Shaping a minibinder against a DUF6985 protein

The starting design is a 71-residue helical minibinder, set against a DUF6985 domain-containing protein from Eubacteriales.

Target sequence: MENICVDTVFGKMSYKHRWIKEQIITLFEKEWKVTIAAKAYSGKKITEEQRISYSSFMNREKEMQNIIAEELLSYISSEKLCIDNEIKSYEQLAKIVNPKTILFKQDGTTIVLFDSELDQEHGIAVKLFPEVAVGVQDLFL

Starting binder: GQEEEDDEAERRVERFLARLPPDSPERRELLRPFRLWIALLMSEALGSRRGRRAQAEALREVRRIVRRILQ

Predicted complex (target, then binder):
């Protein structure tokens, strides 16, 4: 409860297993309230690599939005996760995937975690840094 | 407290994973329950209390696999 920091880049965060805060982001031309989580063990501070990745995400927000959408569309298609119809648009994406968390690991690795009705058991994740990849959440945690 | 114990456990498993060959079946086998445990810890950090039993089960599986690898 009393574990709070004000980081020069992340701003005010509270600690519970990770440094966390809530933040509104835009994906699929819609606003989402997500958790920003910076991985750190108890008593440890946010790393410079995490700060760099968070700043990069925020400074390139529109680019990141487009990358995430394109990777999800490609992933859903190539894995045939939605056999009944082809998912092609942001409106369709927004109905079937739900961004929940952006995780920043100590080395700056950045992963967006999604809940999805298409894979409720494993979820979907899009890694943005250091390189782009998409798959089930287990691959990236 | 429990949070400190969880952080210590996470650190120890990560150190152990770092010593395994990156593409070994042992590493892959260990990563699955470990990542589940981490996901459940993150869910708790967001205020959910559901999953405490699942957390314990995932951590027990992680520890079981570690012990088997070390024998």
């Amino acid at each position: 409860m009393e574990n709070i920091c004000v980081d020069t880049v992340f701003g005010k965060m509270s600690y519970k297993h990770r440094w966390i805060k809530e933040q509104i982001i835009t994906l699929f031309e819609k606003e989402w309230k997500v958790t920003i989580a910076a991985k750190a063990y108890s008593g440890k501070k946010i790393t410079e690599e995490q700060r760099i990745s968070y700043s990069s995400f925020m400074n390139r927000e529109k680019e990141m939005q487009n990358i995430i959408a394109e990777e999800l569309l490609s992933y859903i298609s190539s894995e045939k996760l939605c056999i009944d119809n082809e998912i092609k648009s942001y409106e369709q994406l927004a109905k079937i995937v739900n961004p929940k968390t952006i995780l920043f690991k100590q080395d700056g690795t950045t992963i967006v975690l999604f809940d999805s009705e298409l894979d409720q058991e494993h979820g979907i994740a899009v890694k943005l840094f250091p390189e782009v990849a998409v798959g089930v959440q287990d691959l990236f945690l | 407290g429990q949070e400190e114990e969880d952080d210590e456990a996470e650190r120890r498993v990560e150190r152990f994973l770092a010593r395994l060959p990156p593409d070994s079946p042992e590493r892959r086998e260990l990563l699955r329950p470990f990542r589940l445990w981490i996901a459940l810890l993150m869910s708790e950090a967001l205020g959910s209390r559901r999953g405490r039993r699942a957390q314990a089960e995932a951590l027990r599986e992680v520890r079981r696999i570690v012990r088997r690898i070390l024998q």

On the binder's first helix, E3, D6, D7, E10, R11 and E14 face target Y15, H17, R18, K39, Y41 and S42. On its second, L41 rests against target H17, and R35 against target D138 and L141. The structures and binding effects described here, however plausible, are computed and not measured. Substitutions always refer to the binder, and each mutant is compared with the baseline, the best design so far.

What does E3R+D6N+E44P do to the starting design? The mutant is predicted to bind more tightly. In the first helix, position 3 trades contacts with target Y15 and H17 for a hydrogen bond to target N3, and position 6 eases off H17. Loop residue 44 stays peripheral. The binder shifts, its E10 gaining a hydrogen bond to target H17 and its D7 exchanging one to Y15 for one to S42. No single substitution can take the credit, and all three enter the baseline.

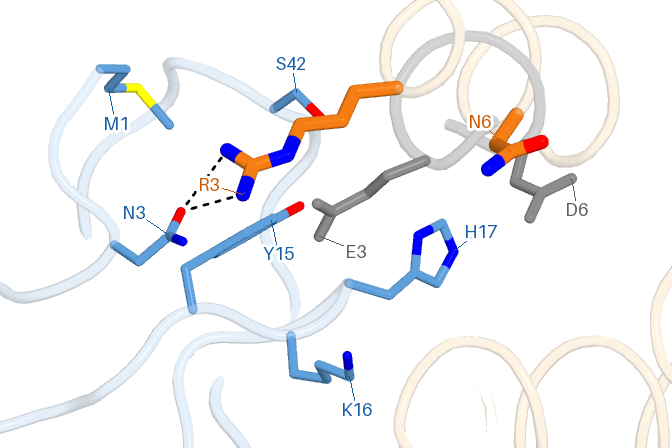
E3R and D6N near target N3, Y15 and H17, with old side chains gray, new ones orange and target residues blue. The close-ups each come from a single predicted structure, whose polar contacts are dashed; only those that persist from model to model count as bonds in the text.

How does R27Q+M42E fare in the second helix? It is expected to reduce affinity sharply, and no reliable binding position emerges. R27 only grazes target D138 and L141, while M42 lies against target R18. Glutamate might seem a natural partner for arginine, but it may be a poor replacement for methionine's nonpolar packing.

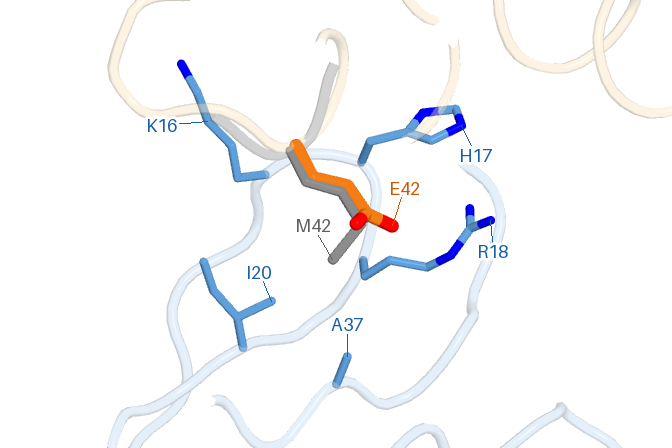
M42E overlaid on the baseline pose, near target H17, R18 and I20.

What about E10N+I38W? Binding is predicted to be much weaker, with no dependable placement. Binder E10 forms salt bridges with target R18 and K39, which a shorter, neutral asparagine cannot do. Tryptophan may also crowd target H17, where I38 of the second helix sits.

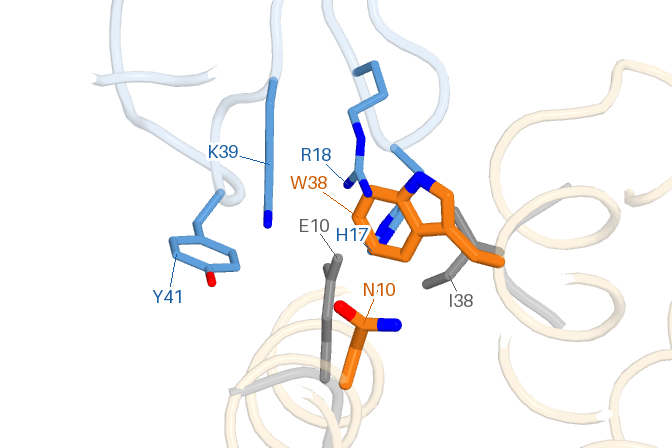
E10N and I38W overlaid on the baseline pose, near target H17, R18 and K39.

Where does E10Q+L31N+R35T lead? A large reduction in affinity is expected, and the pose is uncertain. Glutamine keeps E10's length but not its charge. In the second helix, L31 and R35 both touch target L141, and R35 pairs with target D138. Smaller polar residues probably cover this patch less well.

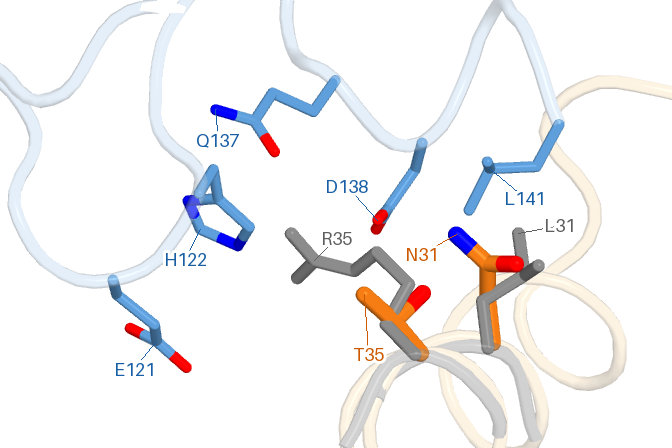
R35T and L31N overlaid on the baseline pose, near target D138 and L141.

What follows from E14A+P44S? This mutant is predicted to bind far more weakly and finds no convincing position. Binder E14 makes a salt bridge to target K39 and a hydrogen bond to Y41, neither available to alanine. That seems the likelier cause, as P44 merely brushes target K16, though serine could loosen the loop.

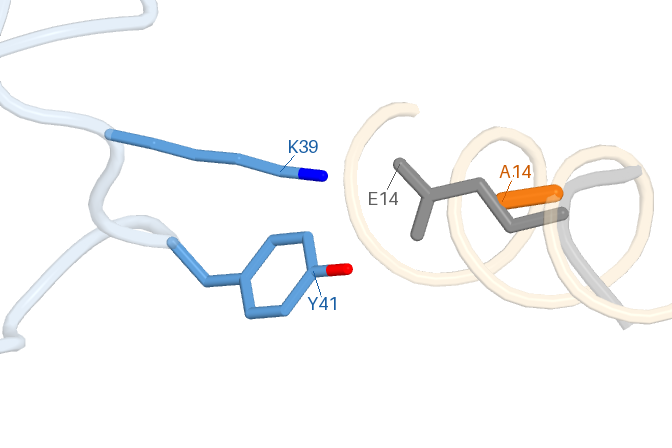
E14A overlaid on the baseline pose, near target K39 and Y41.

And R3Y+M42E? Expected affinity falls steeply, leaving the arrangement unresolved. Tyrosine replaces the arginine that hydrogen-bonds to target N3, and glutamate replaces the methionine against target R18. Both mutants carrying M42E fare badly, which casts suspicion on it without isolating it.

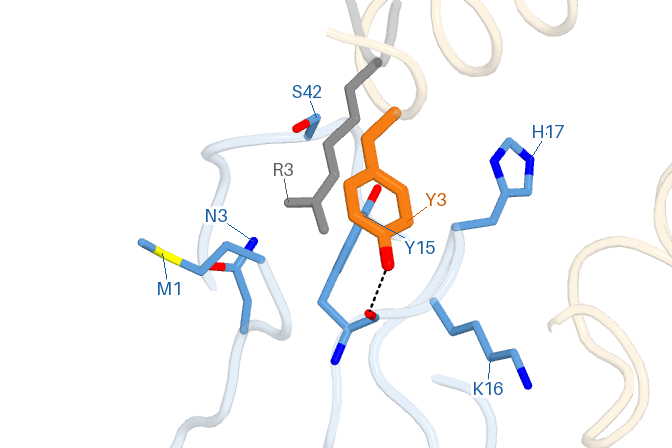
R3Y near target M1, N3 and Y15.

What happens with R3I+E14R+R27H? Much weaker binding is predicted, without a trustworthy pose. Isoleucine cannot keep the side-chain hydrogen bond to target N3, and histidine alters a marginal contact near target D138. Arginine at 14 puts a positive charge opposite target K39, plausibly turning attraction into repulsion.

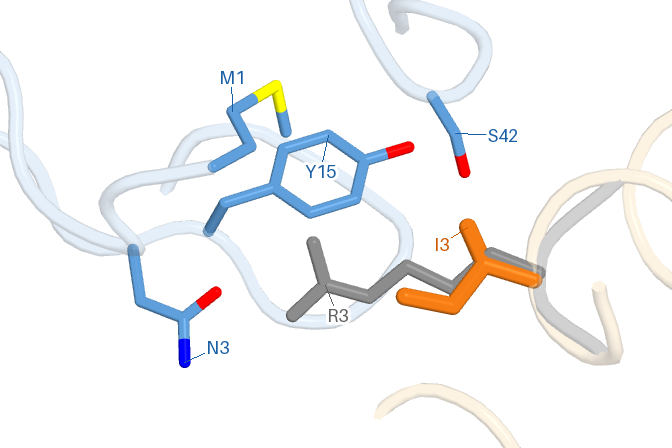
R3I overlaid on the baseline pose, near target M1, N3 and S42.

How does R3E+R19E+L46R compare? It is expected to reduce affinity greatly, and its placement is unclear. The contacts explain little: neither R19 in the first helix nor L46 in the loop steadily touches the target. R3E replaces the partner of target N3, but with a glutamate the starting design accommodates.

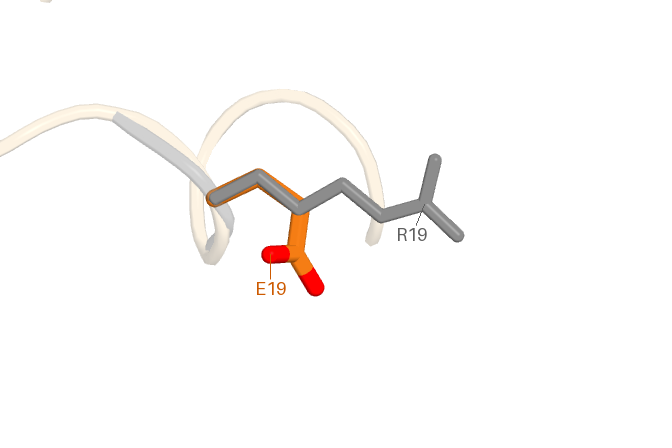
R19E overlaid on the baseline pose, with no target residue close enough to draw.

What comes of R11L+R27M? The pair is predicted to bind much more weakly, with no settled position. Binder R11 lies against target Y41, and R27 skims the acidic D138. Arginine can interact favorably with both aromatic rings and carboxylates, so purely nonpolar replacements may suit these surroundings poorly.

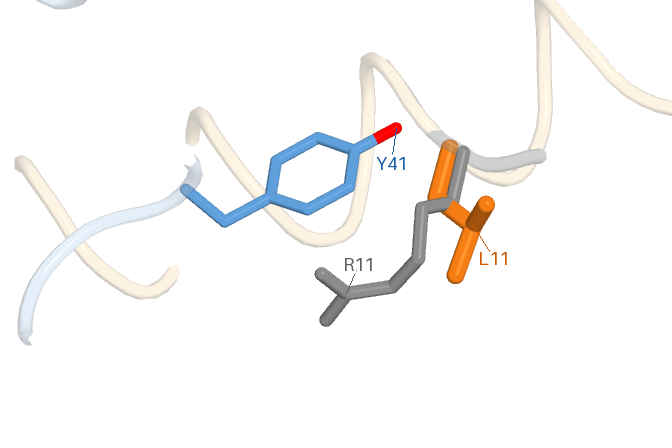
R11L overlaid on the baseline pose, beside target Y41.

What is the effect of L41F+M42F? A marked loss of affinity is expected, and no credible pose remains. Binder L41 and M42 nestle against target H17 and R18 respectively. Phenylalanine keeps both positions hydrophobic, so the rings' bulk and rigidity may be the difficulty.

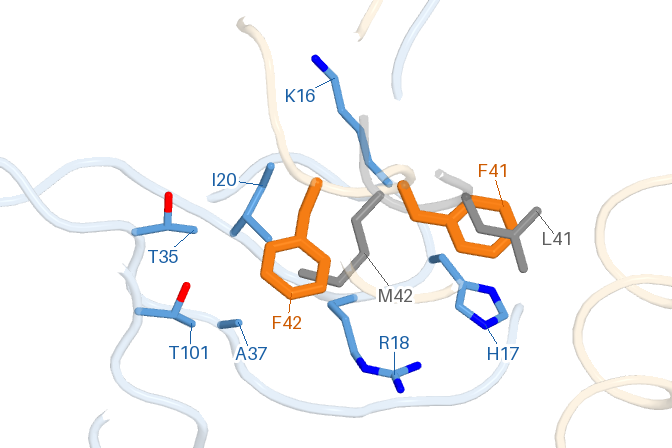
M42F and L41F near target H17, R18 and I20.

What should we expect from R3F+R35Q+I38E? Predicted binding is far weaker, and the binder's location is uncertain. Phenylalanine offers target N3 no conventional hydrogen bond, glutamine cannot form a salt bridge with D138, and glutamate puts charge where isoleucine meets H17. Any of these could contribute.

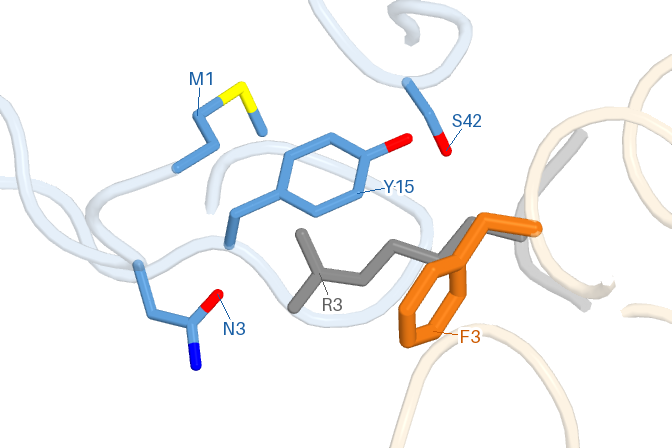
R3F overlaid on the baseline pose, near target M1, N3 and S42.

How does N6K+R35K turn out? It is predicted to bind more weakly. Position 6 still only grazes target H17, and K35 retains the salt bridge to D138 and the contact with L141. Binder L31, however, loses touch with L141. Positive charge at 35 may help preserve the pose, while either lysine could be responsible for the decline.

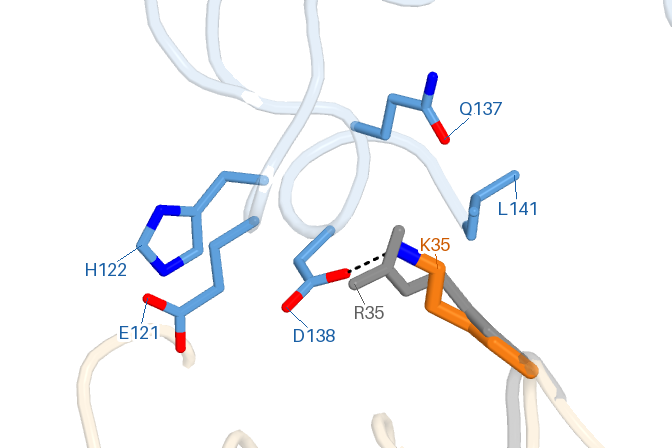
R35K near target H122, D138 and L141.

What of N6T+E10K+M42A? These substitutions are expected to reduce affinity severely, with no reliable pose. Position 6 has little contact to lose, but lysine at 10 would face the like charges of target R18 and K39, and alanine removes most of the side chain lying against R18. Every mutant replacing E10 does badly, consistent with a need for acid there.

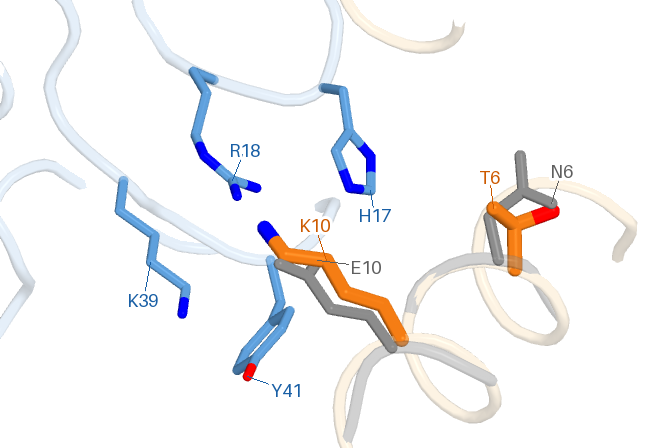
E10K and N6T overlaid on the baseline pose, near target H17, R18 and K39.

Where does R11G+R27V+I38L leave us? The mutant is predicted to bind far more weakly and cannot be placed with confidence. Glycine removes the side chain against target Y41 and may destabilize the first helix. Valine shortens the reach toward target D138, and leucine changes the shape presented to H17.

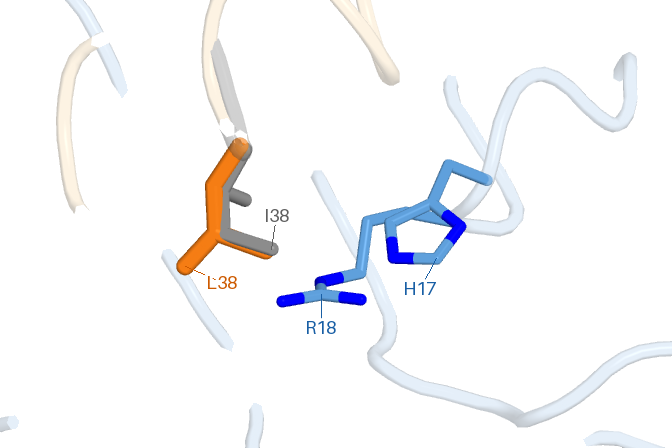
I38L overlaid on the baseline pose, near target H17 and R18.

What does N6H+I38M+L41M bring? Affinity is expected to drop substantially, with the pose left in doubt. All three positions border target H17, N6 loosely and I38 and L41 more closely. Methionine is also hydrophobic, so the particular shapes of the branched side chains may matter.

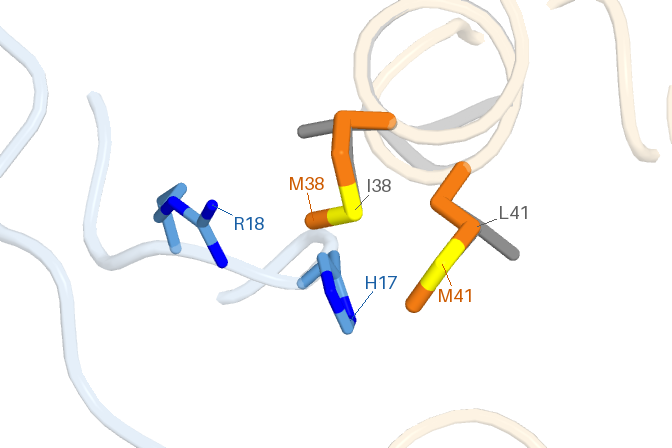
L41M and I38M overlaid on the baseline pose, near target H17 and R18.

How about D7N+R35H+I38L? Far weaker binding is predicted, and no clear arrangement appears. Binder D7 hydrogen-bonds to the side chain and backbone of target S42, and asparagine may do this less effectively. Histidine, shorter than arginine and mostly neutral, probably pairs poorly with target D138, while leucine again alters the fit against H17.

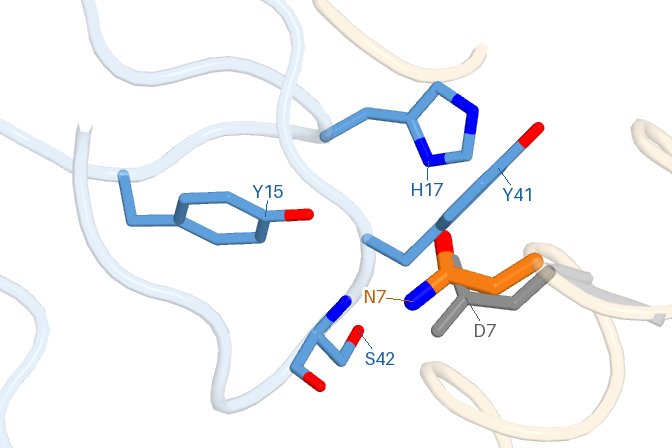
D7N overlaid on the baseline pose, near target Y41 and S42.

What results from R35M+L41M? The pair is expected to reduce affinity considerably, without a dependable pose. Methionine at 35 could still touch target L141 but cannot form the salt bridge to D138, a plausible cost. The change against target H17 at position 41 may add to it.

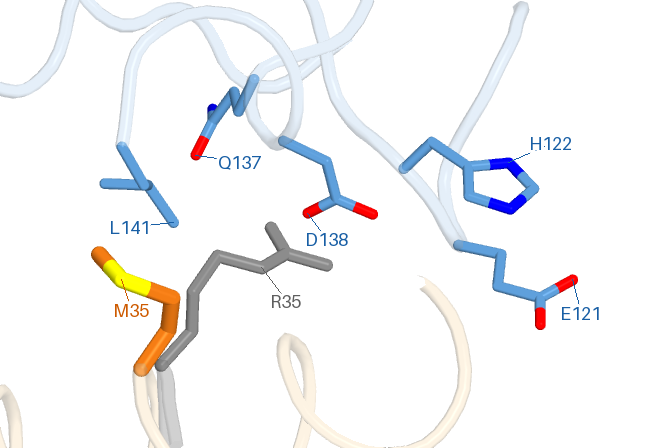
R35M overlaid on the baseline pose, near target D138 and L141.

And what does L31A+F34Y do? It is predicted to bind much more tightly. In the second helix, A31 keeps contact with target D138 but gives up L141. Y34 now lies against L141, whereas F34 had no steady contact. Binder L17 reaches L141 too, and R35 gains contact with target H122 and a hydrogen bond to the backbone of E121. The smaller alanine may let this region settle closer, though its effect cannot be separated from tyrosine's. Both substitutions join the baseline.

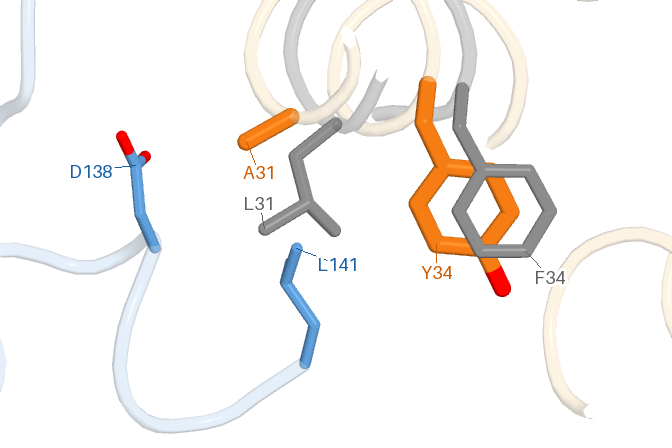
L31A and F34Y near target D138 and L141.

The best design overall carries E3R+D6N+L31A+F34Y+E44P and is predicted to bind far more tightly than the start, with a confidently modelled interface.

Final binder: GQREENDEAERRVERFLARLPPDSPERRELARPYRLWIALLMSPALGSRRGRRAQAEALREVRRIVRRILQ

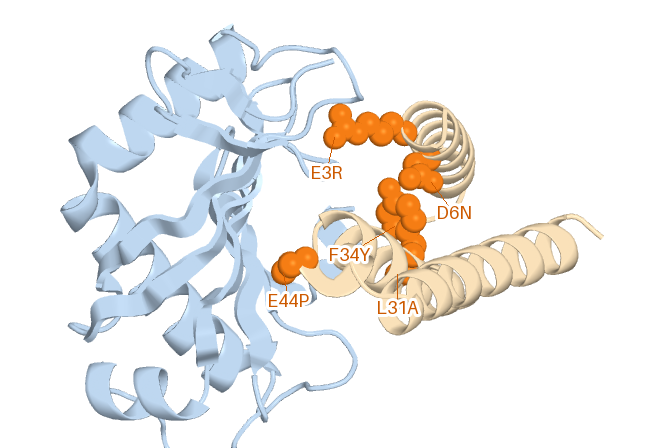
The final complex, with the target pale blue, the binder pale orange and side chains that differ from the start as orange spheres.

So what does this target want? Along the binder's first helix, the predictions favor acids: D7 for target S42, E10 for H17 and R18, and E14 for K39 and Y41. R11 also rests on Y41, and R3 reaches target N3. Along the second helix, they favor nonpolar I38 and L41 against target H17, and M42 against R18. Around target D138 and L141, they favor arginine at 35, a small alanine at 31 paired with tyrosine at 34, and R27, which in the final model hydrogen-bonds to the backbone of D138.

The predictions argue against neutralizing or reversing those acids, removing the positive charge at 35, or changing the size, shape or polarity of residues 38, 41 and 42. Since every mutant combines substitutions, these preferences are inferred from patterns and are not established for any one position alone.